# Editing an antibody against a Moraxellaceae RelB/DinJ antitoxin

The target was a type II toxin-antitoxin system antitoxin of the RelB/DinJ family, from Moraxellaceae.

Target sequence: MSTTNYNIRLDQELKDKAFSVLEGYGLTPSQAIKLFLHQVAETNSIPLSFDYQTMPSTNMLEDGDQ

Starting antibody Fv, numbered sequentially along each chain: VH: QVQLVQSGAEVKKPGSSVKVSCKASGGTLSLHRVHWVRQAPGQGLEWMGGILSVLDITDYNQRFKGRVTITADESTSTAYMELSSLRSEDTAVYYCARESLPFNGPGAPDYWGQGTLVTVSS VL: DIVMTQTPLSLSVTPGQPASISCRSSQSLVKKYVPTRLHWYLQKPGQSPQLLIYFVSNRASGVPDRFSGSGSGTDFTLKISRVEAEDVGVYYCMQQWKNRLTFGQGTKLEIK

Predicted complex (target, then binder):
Amino acid sequence: MSTTNYNIRLDQELKDKAFSVLEGYGLTPSQAIKLFLHQVAETNSIPLSFDYQTMPSTNMLEDGDQ
Amino acid sequence: QVQLVQSGAEVKKPGSSVKVSCKASGGTLSLHRVHWVRQAPGQGLEWMGGILSVLDITDYNQRFKGRVTITADESTSTAYMELSSLRSEDTAVYYCARESLPFNGPGAPDYWGQGTLVTVSS
Amino acid sequence: DIVMTQTPLSLSVTPGQPASISCRSSQSLVKKYVPTRLHWYLQKPGQSPQLLIYFVSNRASGVPDRFSGSGSGTDFTLKISRVEAEDVGVYYCMQQWKNRLTFGQGTKLEIK
Repeated sequence: MSTTNYNIRLDQELKDKAFSVLEGYGLTPSQAIKLFLHQVAETNSIPLSFDYQTMPSTNMLEDGDQ
Repeated sequence: QVQLVQSGAEVKKPGSSVKVSCKASGGTLSLHRVHWVRQAPGQGLEWMGGILSVLDITDYNQRFKGRVTITADESTSTAYMELSSLRSEDTAVYYCARESLPFNGPGAPDYWGQGTLVTVSS
Repeated sequence: DIVMTQTPLSLSVTPGQPASISCRSSQSLVKKYVPTRLHWYLQKPGQSPQLLIYFVSNRASGVPDRFSGSGSGTDFTLKISRVEAEDVGVYYCMQQWKNRLTFGQGTKLEIK
């Protein structure tokens, strides 16, 4: 098994917030990136939502049903 | 639709070991956390541990003090939980559950196996 | 370890009446930038647990709107506005801290 490195430059504010969110869900940033890349490689697709909002989409449906 | 199918009920003697399987049909397990949760008769739910197999990450409830081993076989989409040095207190139904990540689901265990009764008696 | 304490442990409710179940954590579940990972499950008789509410207040798919969750910090509540016969079972709160899960003791709901 061979391994390699790839370095990226991140805006500090983005890094601080995004990494805190990932670790709040029990993932180190490295683990989260590896999971994403595994899914990209397995599906030949980009598993991201490009229509995002300040709140999760499921909450909008809940608010409208009452 | 993903279904988690567990191995059949087992009767074991104290001091022995049991290995319960959890197979995904209609999906895979390797990119999801799979948790093991047990329920003794008339009791609540107790987390035993979990695995994220694509990254070889396992986490265990220390209450079991190394008696639990959780593994997975990616080629068969099957997770396993082995509990050793069985005691009568280990008599329980054992569940597997697959956690969906927040962008693909609720960010919590939402697919559960049917449960496997393990009875430990002399 | 975080301990989750549910009250009451048993409820007997007349159909059509409301029900309320409390869950208290031994320490605050608040984290910066992350929604509180507090969930509710229903285990109907003879069945596996099923997810009802995730992240405190979000209903899982297919869950009727008579179920609602609320709370923050250490105190959380599941409410059923009008109990129906199909709601019978044991209700569990559960929290996730990193990769670890902790359940409350369960609350058995019965029809009076």

All structures and binding effects here were computed rather than measured, so they could be mistaken.

## Light R37→W and N58→T

The first design altered light CDR-L1 and CDR-L2. The starting antibody, our first baseline, had no reliable pose, so neither old residue had assignable contacts. The variant showed essentially unchanged predicted binding. Its placement stayed uncertain, and neither replacement was kept.

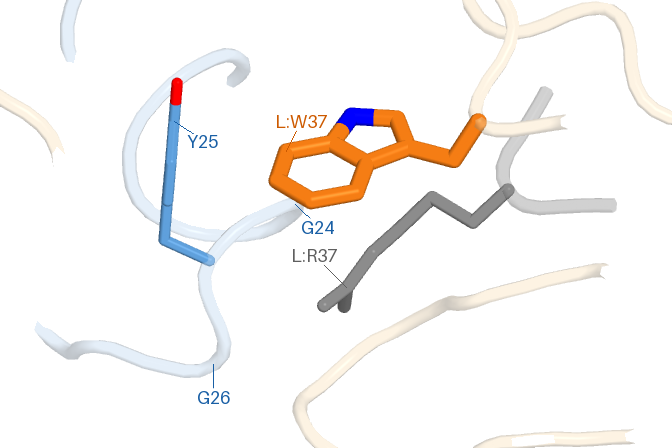
Light R37→W with target G24, Y25 and G26, showing the old side chain in gray, the new one in orange and target residues in blue. Dashes in these pictures mark polar contacts in a single prediction; the description keeps to bonds found in a majority of the models.

## Heavy R33→I and L55→Y

These replacements removed a charge from CDR-H1 and added an aromatic ring to CDR-H2, at positions with unknown partners. Honestly, the mutant looked like a step backward in the predictions. No dependable pose emerged to explain why, and both were dropped.

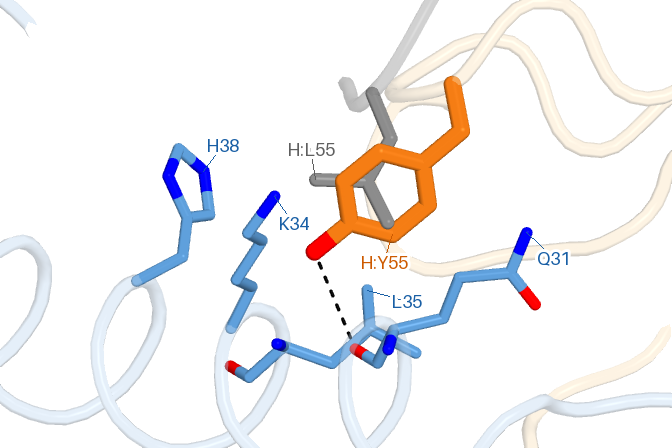
Heavy L55→Y with target Q31, K34, L35 and H38.

## Heavy I57→H and P102→W

Aromatic side chains went into CDR-H2 and CDR-H3, again without established contacts. Compared with the baseline, the pair produced roughly equivalent predicted binding. The added bulk did not settle the antibody onto a site, and the baseline stood.

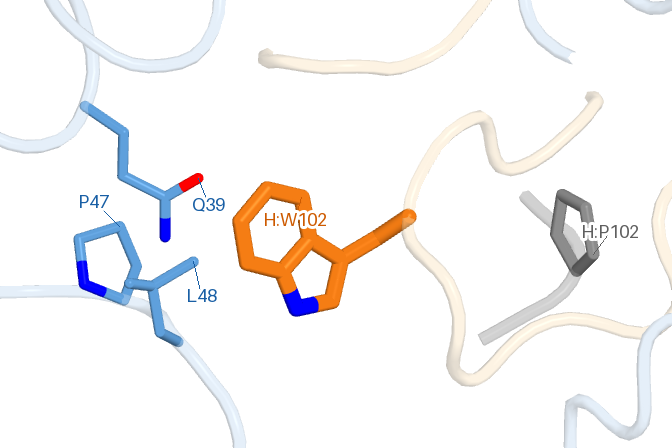
Heavy P102→W with target Q39, P47 and L48, the old binder overlaid on the new pose.

## Light N58→D and N99→H

Two asparagines with no assigned partners gave way to an acid in CDR-L2 and a histidine in CDR-L3. On this pair, modelled binding was largely unaffected. The pose remained unresolved, and neither was retained.

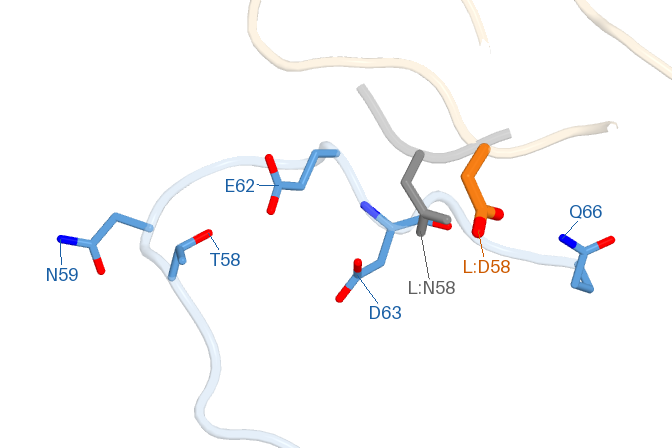
Light N58→D with target T58, N59, E62, D63 and Q66.

## Heavy F103→G, light R37→Y and S57→D

This design took a ring out of CDR-H3, put one into CDR-L1 and added an acid to CDR-L2, all where contacts were undetermined. What you got was no real shift in predicted binding. There was still no trustworthy interface, and all three were set aside.

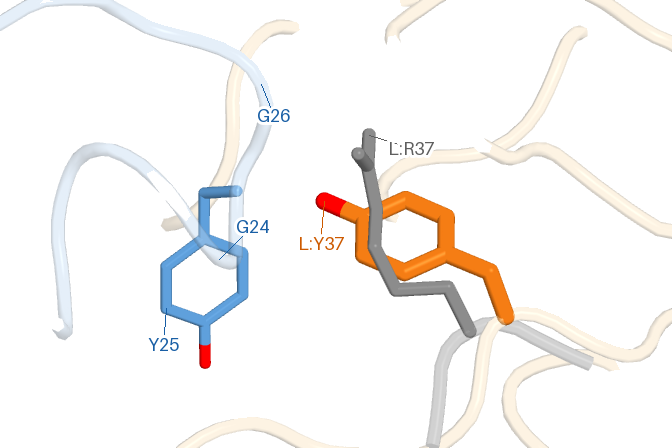
Light R37→Y with target G24, Y25 and G26.

## Heavy L101→N and light V34→N

Two hydrophobic residues with unknown partners, in CDR-H3 and CDR-L1, became asparagines. As a result, predicted affinity increased sharply, and this design became the baseline.

A defined pose appeared. Heavy N101 hydrogen-bonded to target Q39, while light N34 bonded to both the side chain and backbone of target S20. Amides can donate and accept hydrogen bonds, which leucine and valine side chains cannot, so they plausibly anchored the loops to these polar helical residues. Their individual contributions were not separated.

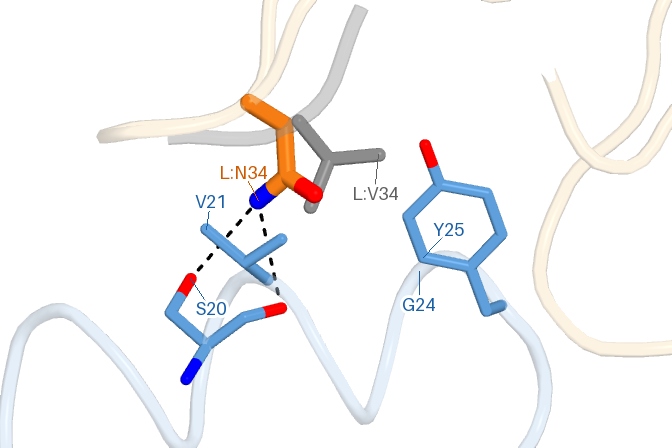
Light V34→N with target S20, V21, G24 and Y25.

## Heavy S30→N, light K31→Y and P35→R

Heavy S30 in CDR-H1 and light K31 in CDR-L1 had no consistent partners, while light P35 rested against target M55. The variant showed improved predicted binding, and all three replacements were carried forward.

In a shifted pose, heavy N30 hydrogen-bonded to target E42. Light Y31 found no stable contact, light R35 grazed target D63 and G64, and light R37 stopped packing against target G24. Asparagine's longer reach may have helped, though the gain belonged to the trio.

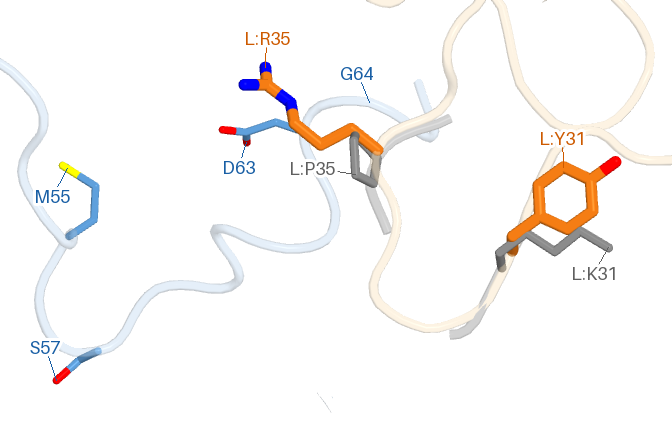
Light P35→R and K31→Y with target M55, S57, D63 and G64.

## Heavy F103→M and light Y33→H

Heavy F103 in CDR-H3 nestled against target L35, F36 and Q39. Light Y33 in CDR-L1 lay along target D16, K17 and S20. Honestly, this mutant looked like a big step backward in the model, and it was discarded.

Heavy M103 only brushed target P47, and light H33 kept target K17 and S20 but lost D16. Heavy N101 also lost its bond to target Q39, and heavy L31 left target H38. The larger rings probably covered these helical surfaces better, although either replacement could have driven the decline.

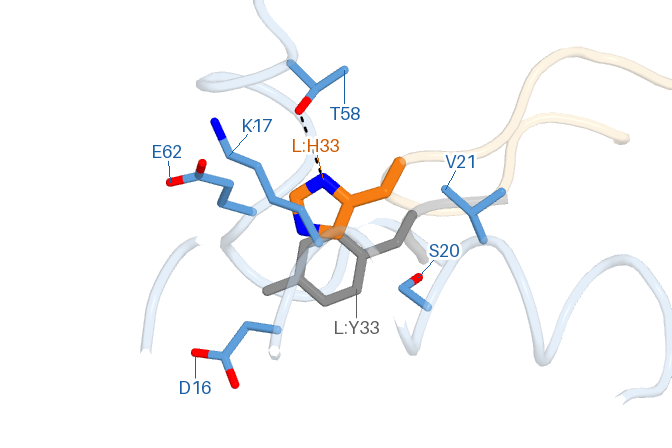
Light Y33→H with target D16, K17, S20, V21, T58 and E62.

## Heavy P102→A and P106→E

Both CDR-H3 prolines met target Y25, heavy P102 firmly and heavy P106 faintly. Against the baseline, replacing them produced looser predicted binding, so both prolines stayed.

Heavy A102 made no lasting contact, and heavy E106 merely skimmed the target tyrosine. New packing by light R37 on target G24 and light W97 on target E23 did not compensate. Proline both stiffens loops and sits well against aromatic rings, and either property may have been missed.

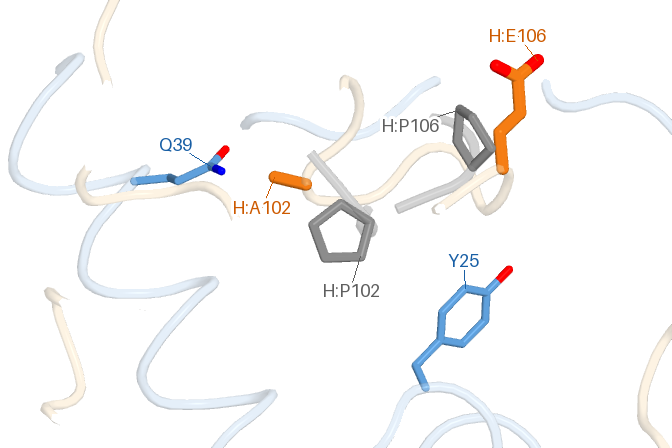
Heavy P102→A and P106→E with target Y25 and Q39.

## Heavy L31→R and N104→Y, light F55→P

Heavy L31 in CDR-H1 touched target H38, Q39 and E42. Heavy N104 in CDR-H3 lay along target loop residues P47 to S49, bonding to the P47 backbone. Light F55 in CDR-L2 grazed target Y25. With these replacements, predicted binding suffered badly, and none was kept.

Heavy R31 formed a salt bridge with target E42, heavy Y104 retained only the backbone bond, and light P55 had no regular partner. The pose moved, breaking the bonds from heavy N30 and N101 to target E42 and Q39. A salt bridge and fresh packing elsewhere apparently could not repay that disruption.

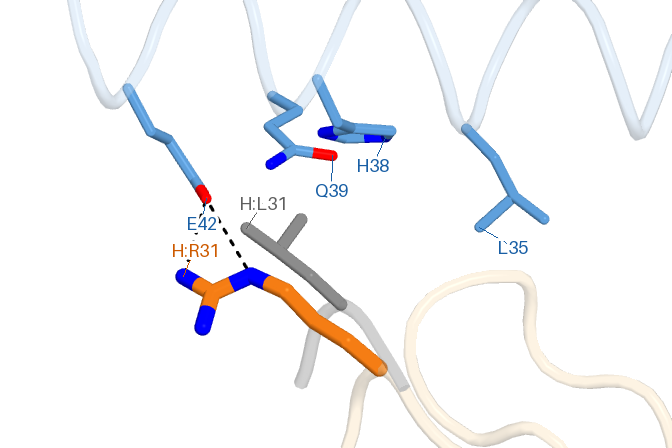
Heavy L31→R with target L35, H38, Q39 and E42.

## Heavy V54→T and light K98→Q

Heavy V54 in CDR-H2 leaned on target H38. Light K98 in CDR-L3 touched target G24 and G26, sharing a backbone-to-backbone hydrogen bond with G24. Introducing both replacements brought a steep decline in computed binding, and the baseline stood.

Light Q98 preserved those contacts and heavy T54 added target L35, so the local contacts explained little. The likelier cause was a pose shift that separated heavy N30 from target E42 and heavy L31 from target H38 and Q39.

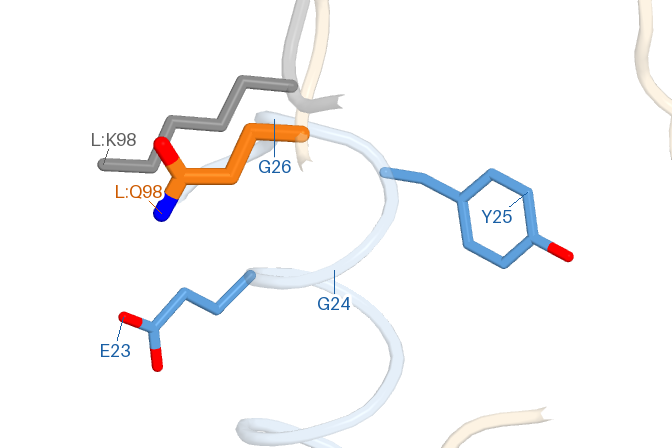
Light K98→Q with target E23, G24, Y25 and G26.

## Heavy P106→H and light R37→L

Heavy P106 skimmed target Y25, while light R37 in CDR-L1 pressed against that ring and bonded to the target G24 backbone. As a result of the replacements, predicted affinity increased, and both joined the baseline.

Heavy H106 still only brushed target Y25, and light L37 maintained the packing without the hydrogen bond. The pose adjusted, bringing heavy L55 onto target L35. Leucine may have suited the ring without the cost of burying a charge, but neither replacement was tested alone.

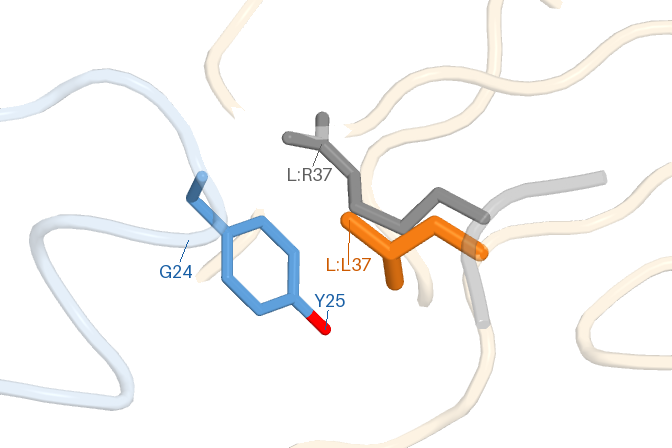
Light R37→L with target G24 and Y25.

## Light R35→T and L37→V

In CDR-L1, light R35 now lay against target M55 and P56, and light L37 against target Y25. The variant showed greatly reduced predicted binding and was dropped.

Light T35 grazed target V21, and light V37 lost consistent contact. As the pose moved, heavy E99 engaged target Y25, but light N34 lost its bond to target S20. Two shorter, beta-branched residues may have unsettled the loop carrying that anchor.

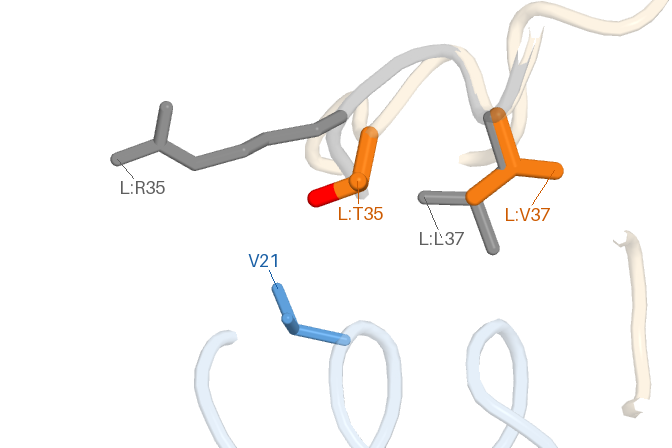
Light R35→T and L37→V with target V21, the old binder overlaid on the new pose.

## Light K32→E and R35→P

Light K32 in CDR-L1 bonded to target S20 through its own backbone, and light R35 covered target M55 and P56. Honestly, the mutant looked like a wash in the predictions, and it was not adopted.

Light E32 kept the backbone bond, which probably explained the tolerated charge reversal. Light P35 had no stable partner, light L37 left target Y25, and heavy R33 lost its bond to target G26. New contacts from heavy R33 and E99 to target Y25 may have compensated.

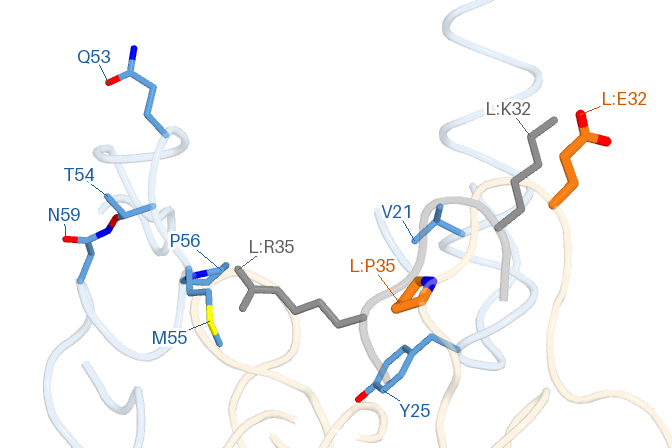
Light K32→E and R35→P with target V21, Y25, Q53, T54, M55, P56 and N59.

## Heavy R33→K and light Y33→W

Heavy R33 in CDR-H1 bonded to the backbone of target Y25 and G26, while light Y33 rested on target K17 and S20. Relative to the baseline, the pair produced about equivalent modelled binding, and neither was kept.

Heavy K33 retained the target Y25 bond and packed against Y25 and L27. Light W33 spanned target D16, K17 and S20. A pose shift cost contacts at light K32, R35 and L37, while heavy E99 gained target Y25. Conserving the charge and a large ring seemed sufficient.

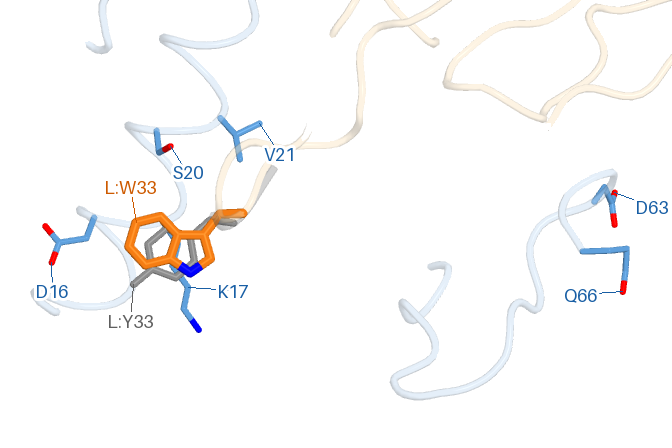
Light Y33→W with target D16, K17, S20, V21, D63 and Q66.

## Heavy H106→M and light Y33→S

Heavy H106 lightly touched target Y25, and light Y33 covered target K17 and S20. On this pair, predicted binding suffered heavily, and both were discarded.

In the altered pose, heavy M106 had no persistent contact, light S33 only grazed target M55, and light K32 lost its bond to target S20. Serine was probably too small to cover the helix, consistent with the histidine and tryptophan designs, though each included a second replacement.

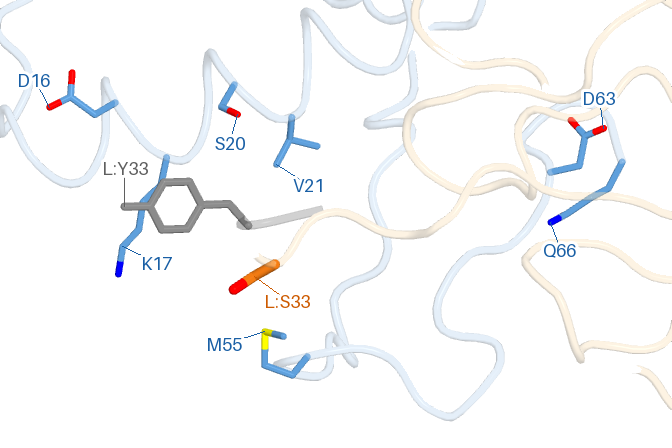
Light Y33→S with target D16, K17, S20, V21, M55, D63 and Q66.

## The final design and what this target wants

The best design combined heavy S30→N, L101→N and P106→H with light K31→Y, V34→N, P35→R and R37→L. It had a confidently modelled interface and was predicted to bind far better than the start.

Final sequence: VH: QVQLVQSGAEVKKPGSSVKVSCKASGGTLNLHRVHWVRQAPGQGLEWMGGILSVLDITDYNQRFKGRVTITADESTSTAYMELSSLRSEDTAVYYCARESNPFNGHGAPDYWGQGTLVTVSS VL: DIVMTQTPLSLSVTPGQPASISCRSSQSLVYKYNRTLLHWYLQKPGQSPQLLIYFVSNRASGVPDRFSGSGSGTDFTLKISRVEAEDVGVYYCMQQWKNRLTFGQGTKLEIK

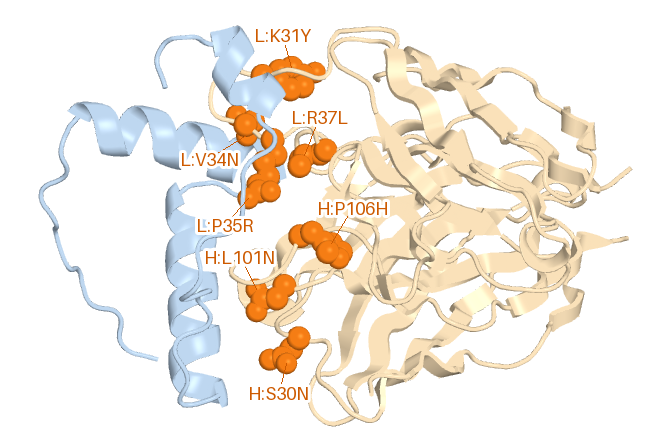
The whole final complex, with the target in pale blue, the binder in pale orange and side chains that differ from the start as orange spheres.

The predictions favored compact amides facing polar helical residues: heavy N101 at target Q39, light N34 at target S20 and heavy N30 at target E42. Beside them, they favored large aromatics, with heavy F103 against target L35 and F36, and tyrosine or tryptophan at light 33 over target K17 and S20.

Nonpolar side chains supplied much of the remaining fit: heavy L31 and V54 at target H38, heavy L52 and L55 at target L35, and heavy P102 and light L37 at target Y25. At heavy 33, arginine or lysine could reach the target backbone.

Because replacements always came in groups, these preferences remain inferences. The predictions argued against shrinking the aromatics, removing both CDR-H3 prolines or shortening light 35 and 37 together. They also disfavored changes that pulled the asparagines from their partners, even when those changes looked conservative or added a salt bridge.